The target is phage lysozyme.

Target sequence: MGNYDAAALKAELTRDEGRRSRIYVDTVGKVSGGIGRNLTDKGFRDNEIDLMYQNDIAETEAWLDRNLPWWRSLDPVRQRVMMNMAFNMQGKLLTFVNTLAAIKRGDYAAAADGMLASKWASQVGARATRLASMMRSGA

Starting minibinder sequence: MARRDRLRMPERDYRRLRRLLVDRGDIDAAYRALNRFLRRQGFDNDDYAVEFEPDNEIELRRVR

Modelled complex:
Amino acid sequence: MGNYDAAALKAELTRDEGRRSRIYVDTVGKVSGGIGRNLTDKGFRDNEIDLMYQNDIAETEAWLDRNLPWWRSLDPVRQRVMMNMAFNMQGKLLTFVNTLAAIKRGDYAAAADGMLASKWASQVGARATRLASMMRSGA
Amino acid sequence: MARRDRLRMPERDYRRLRRLLVDRGDIDAAYRALNRFLRRQGFDNDDYAVEFEPDNEIELRRVR
Repeated sequence: MGNYDAAALKAELTRDEGRRSRIYVDTVGKVSGGIGRNLTDKGFRDNEIDLMYQNDIAETEAWLDRNLPWWRSLDPVRQRVMMNMAFNMQGKLLTFVNTLAAIKRGDYAAAADGMLASKWASQVGARATRLASMMRSGA
Repeated sequence: MARRDRLRMPERDYRRLRRLLVDRGDIDAAYRALNRFLRRQGFDNDDYAVEFEPDNEIELRRVR
């Protein structure tokens, strides 16, 4: 049995600390967010990380379903490649016209070549090499 | 090694291509439109990875 009203406390702390969906720097230089969470010192707990991941995955799946719905027809390995790339680059994935067309046709060698030739590949390095290998071989 | 070229697309062609990709998600139509444009410019589309850039530009990176 608690000695204080939890709902009242939440209202009071939300008022006093704010409710921030974006990070900010407080008066002593700490990165903070949420309802007064000092992220510099406290960071995120595992369950918070898992919830953020679940939300980000759902958003990525919804985006692929809307923009590249044929991704669901790919084998499971190449579905993970699509998800990984979309998670990383979101709307920029649509600029890969030739690569995406190759994936849709099942020309996975051409798709992997396009992935490796991209500006994205130069930016993410080994990540692109691994994903292109998965695209090429399906393993 | 990948090689790069840049082409400026007429604004009308660029906007149409962007609508096909972004608003419709019609990759087949976008691919055909891009293929026609590049062939008129003397490029074999199948030799390149193509990326969209600001100011109506596209970047071509050889895939060989």

All structures and binding outcomes described here are computational predictions, and none has been measured experimentally.

The first mutant carries V63H, in a loop near the binder's C-terminus, and its computed binding is about the same as that of the starting design. Valine rests against target D113, and histidine keeps this contact while also reaching target A117. The extra reach brings no evident benefit, so V63 stays.

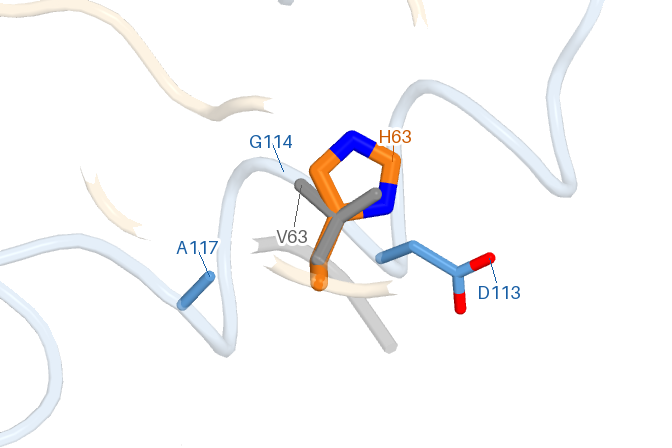
V63H with target D113, G114 and A117, showing the old side chain in gray, the new one in orange and target residues in blue. These views use one predicted model apiece and draw its polar contacts as dashes; the discussion ignores those that don't recur across predictions.

R61H, in the binder's third strand, also leaves predicted affinity essentially unchanged. Arginine lies along target A117, S118 and K119, whereas the histidine cannot be placed reliably. The result suggests that arginine is not essential here, but the substitution is not adopted.

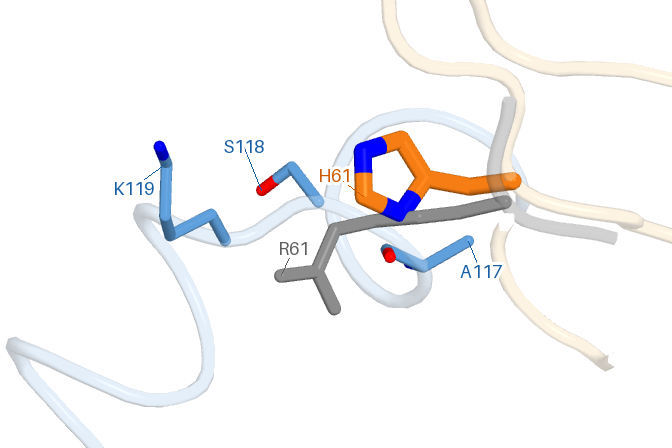
R61H with target A117, S118 and K119.

The second-strand mutant Y48L is predicted to bind more weakly than the starting design. Y48 hydrogen-bonds through its backbone to target N98, and the position of the leucine is uncertain. Leucine has the same backbone groups, so this contact alone does not explain the loss. Tyrosine is retained.

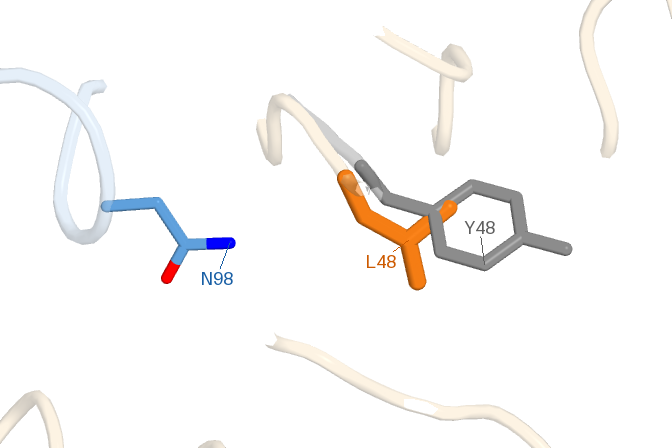
Y48L with target N98.

F52I, further along the same strand, outperforms the starting design in silico. Both side chains lie against target T95 and V97, but the mutant adds a main-chain hydrogen bond to the backbone of T95. The β-branched isoleucine favors an extended conformation and may let the strand settle closer while preserving nonpolar contact. This mutant becomes the best design so far.

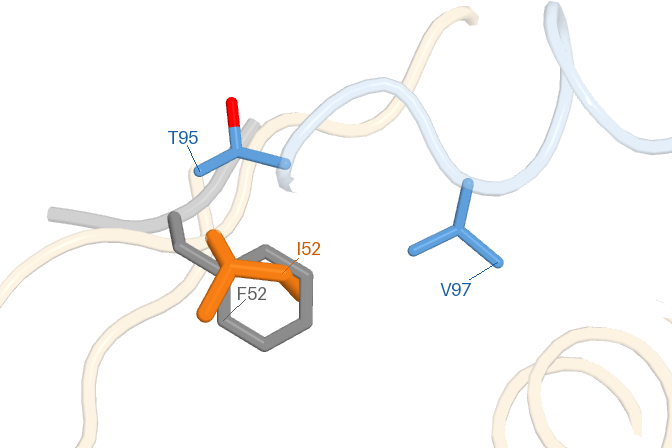
F52I with target T95 and V97.

When E51S is added at the neighboring strand position, predicted affinity falls. In the best design so far, E51 contacts target F96 and hydrogen-bonds to the backbone of target K119. Serine is probably too short to do both, although its own placement is unresolved. The substitution is dropped.

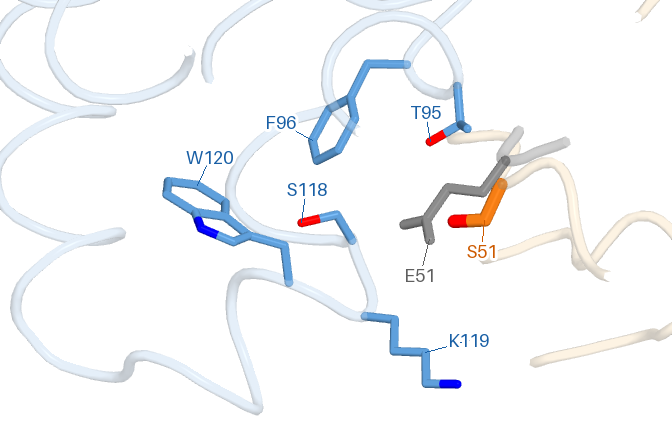
E51S with target T95, F96, S118, K119 and W120.

With Y31Q, in the binder's second helix, computed binding goes down sharply. The tyrosine covers target N98 and A101, and no dependable arrangement emerges for glutamine. A flexible polar side chain may be a poor replacement for a broad ring lying against this target helix. Y31 is kept.

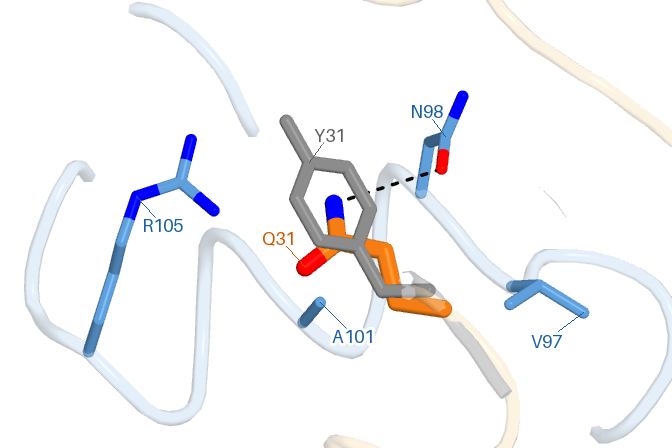
Y31Q with target V97, N98, A101 and R105.

L21A, in the first helix, is predicted to bind much more tightly than the best design so far. Leucine presses against target V97, while alanine only grazes target L94 and V97. Reduced contact does not itself explain the gain; one possibility is that leucine crowds the interface and its removal lets neighboring residues fit better. L21A is carried forward with F52I.

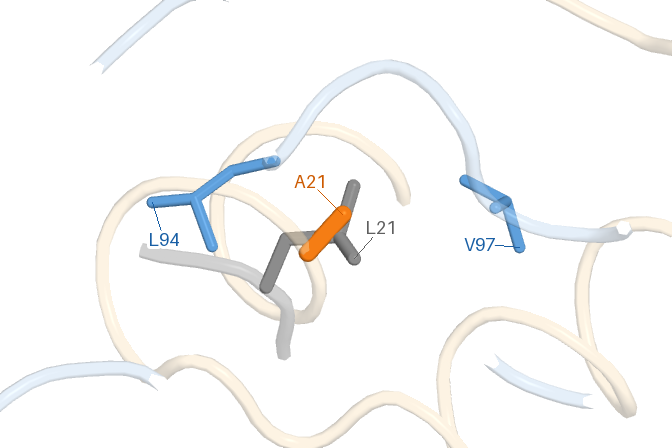
L21A with target L94 and V97.

Predicted affinity rises with I27V, in the second helix. Isoleucine contacts target V97, L100 and A101. Valine, shorter by one carbon, gives up V97, keeps L100 and A101, and gains target W70 and K104. The smaller hydrophobic group may seat better between the tryptophan ring and the aliphatic part of the lysine. The best design so far now contains F52I, L21A and I27V.

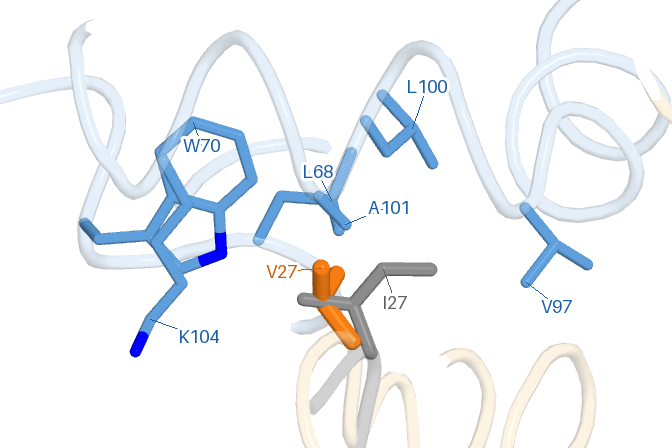
I27V with target L68, W70, V97, L100, A101 and K104.

On this background, the loop substitution V63A makes no appreciable difference to computed binding. Alanine still meets target D113, although binder E51 loses its contact with target S118. Since histidine is also tolerated, side-chain size appears to matter little at this position. V63 remains in place.

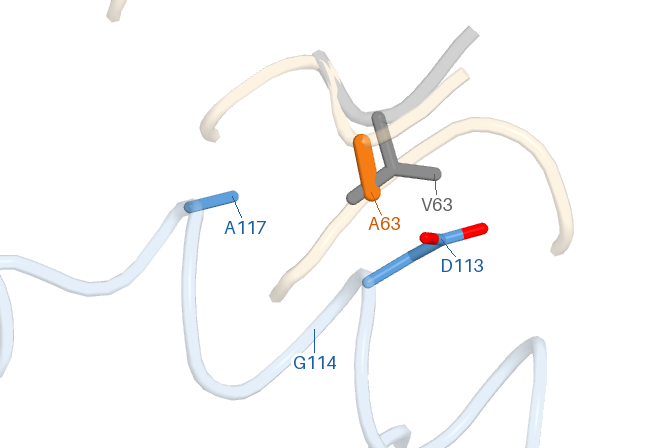
V63A with target D113, G114 and A117.

The second-strand charge reversal E51K underperforms the best design so far by a wide margin in silico. Glutamate contacts target F96 and S118 and hydrogen-bonds to the backbone of target K119; lysine lies against target T95 and F96 without that bond. Elsewhere, binder R61 gains hydrogen bonds to the backbones of target A117 and S118, and binder R6 is no longer near the like charge of K119, but these changes evidently do not compensate. Together with E51S, this suggests a need for a hydrogen-bond acceptor with sufficient reach. E51 is retained.

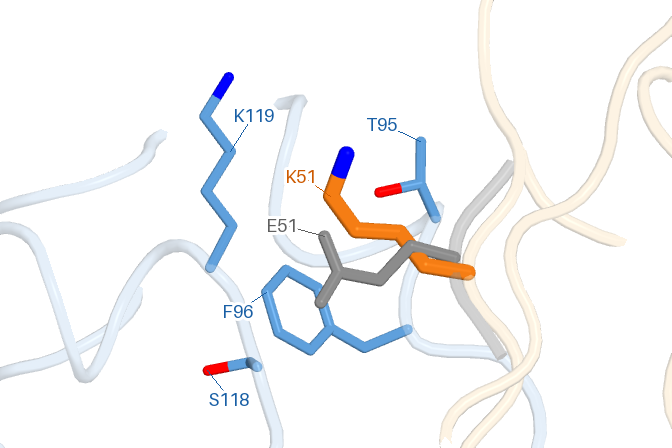
E51K with target T95, F96, S118 and K119.

Y48T, also in the second strand, is expected to hurt binding severely. The backbone hydrogen bond to target N98 survives, and binder R61 even gains one to the backbone of target A117, so the contacts do not account for the result. Because leucine is also unfavorable here, the tyrosine ring may support the binder's own local structure. The mutant is set aside.

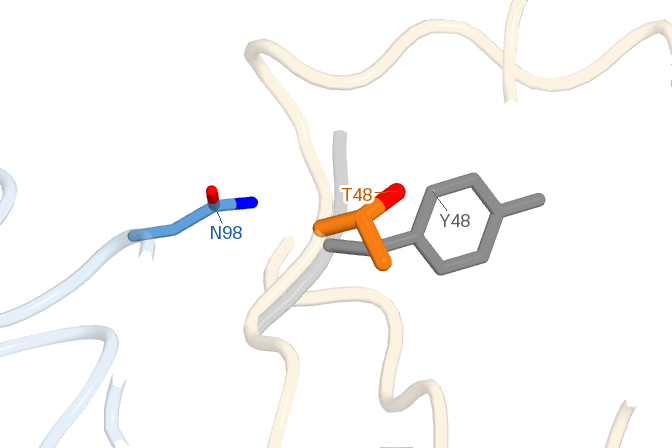
Y48T with target N98.

Computed binding goes up with A49H, at the next position in the strand. Alanine reaches only target G114. Histidine additionally meets target F96, A117 and S118, and hydrogen-bonds to target T99 and the backbone of G114, while binder E51 loses contact with S118. The imidazole ring, which can both donate and accept hydrogen bonds, seems to fill a partly polar space that alanine leaves open. A49H joins F52I, L21A and I27V in the best design so far.

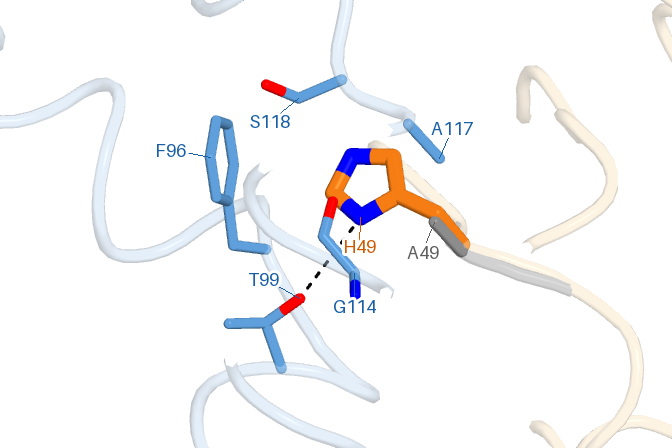
A49H with target F96, T99, G114, A117 and S118.

The second-helix mutant Y31A is predicted to bind far more weakly. Where tyrosine sits against target N98 and A101, alanine only brushes these residues and target V97. Binder N35 gains a hydrogen bond to N98, but binder N45 and Y48 lose theirs. The ring may therefore help organize the polar network around N98 as well as provide direct contact, and it is kept.

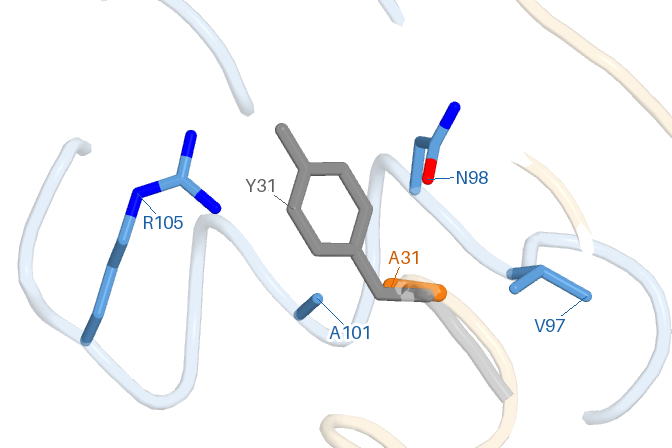
Y31A with target V97, N98, A101 and R105.

Predicted affinity falls steeply with Y31R at the same site. Arginine keeps the contact with target A101, loses that with target N98, and brings a positive charge near target R105. Repulsion may contribute, but the uncharged glutamine and alanine also fare badly, making loss of the tyrosine ring the likelier shared cause. The substitution is not carried forward.

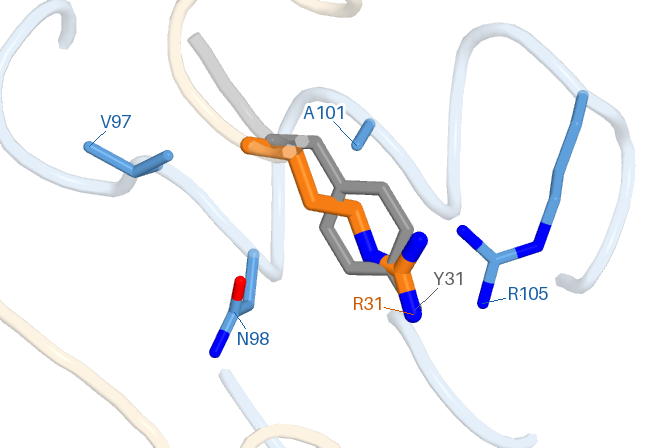
Y31R with target V97, N98, A101 and R105.

V22I, in the first helix, performs on a par with the best design so far in silico. Valine and isoleucine both make hydrophobic contact with target L94, and the added carbon finds no new partner. V22 stays.

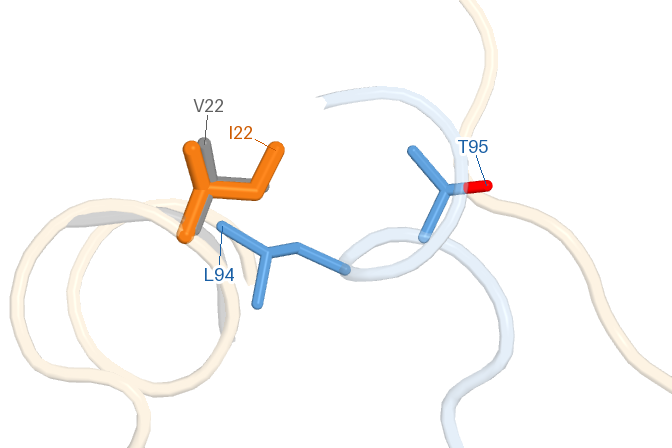
V22I with target L94 and T95.

A30L, in the second helix, is expected to hurt binding greatly. Alanine makes only glancing contact with target V97, and the leucine cannot be positioned with confidence. There may be too little room for a large side chain here, either against the target or within the binder's fold. A30 is retained.

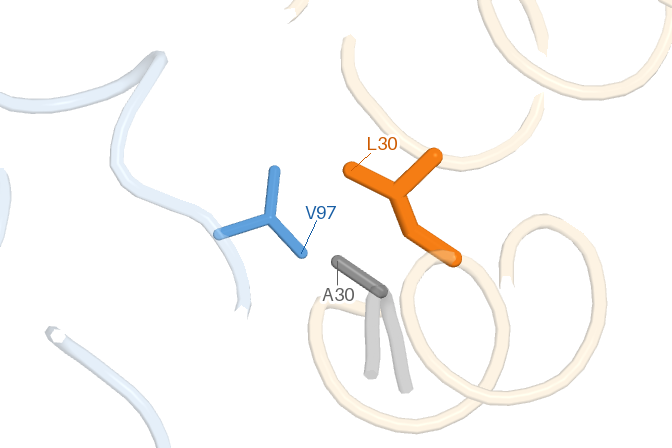
A30L with target V97.

The best design overall combines L21A, I27V, A49H and F52I. It is predicted to bind much more tightly than the starting design, and its interface is modelled with confidence.

Final sequence: MARRDRLRMPERDYRRLRRLAVDRGDVDAAYRALNRFLRRQGFDNDDYHVEIEPDNEIELRRVR

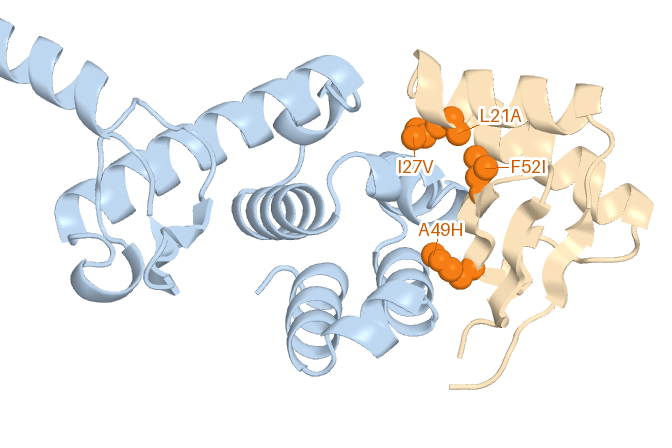
The final complex, with the target in pale blue, the binder in pale orange and side chains that differ from the starting design as orange spheres.

The predictions favor a binder that fits closely around the target stretch from L94 to K104 and runs a strand toward target G114 to K119. On that strand, they favor histidine at position 49 for contact and hydrogen bonding at target T99 and G114, glutamate at 51 to reach the backbone of target K119, and isoleucine at 52. Binder V50 and I52 pair through their main chains with target V97 and T95, respectively. Tyrosine is preferred over every replacement tried at binder positions 31 and 48, which engage target N98 together with binder N45.

Elsewhere on the binder's helices, the predictions favor compact nonpolar side chains: alanine at 21 and 30 near target V97, valine at 27 against target W70, L100, A101 and K104, and valine or isoleucine at 22. The modelled salt bridges from binder D28 to target K104 and from binder E59 to target K119 persist, as does the contact of binder L34 with target V97, but no mutant tests them. Binder positions 61 and 63 tolerate the substitutions tried. For predicted affinity, the things to avoid are leucine-sized bulk at 21 or 30, a short or positively charged residue at 51, and loss of the tyrosine at 31 or 48.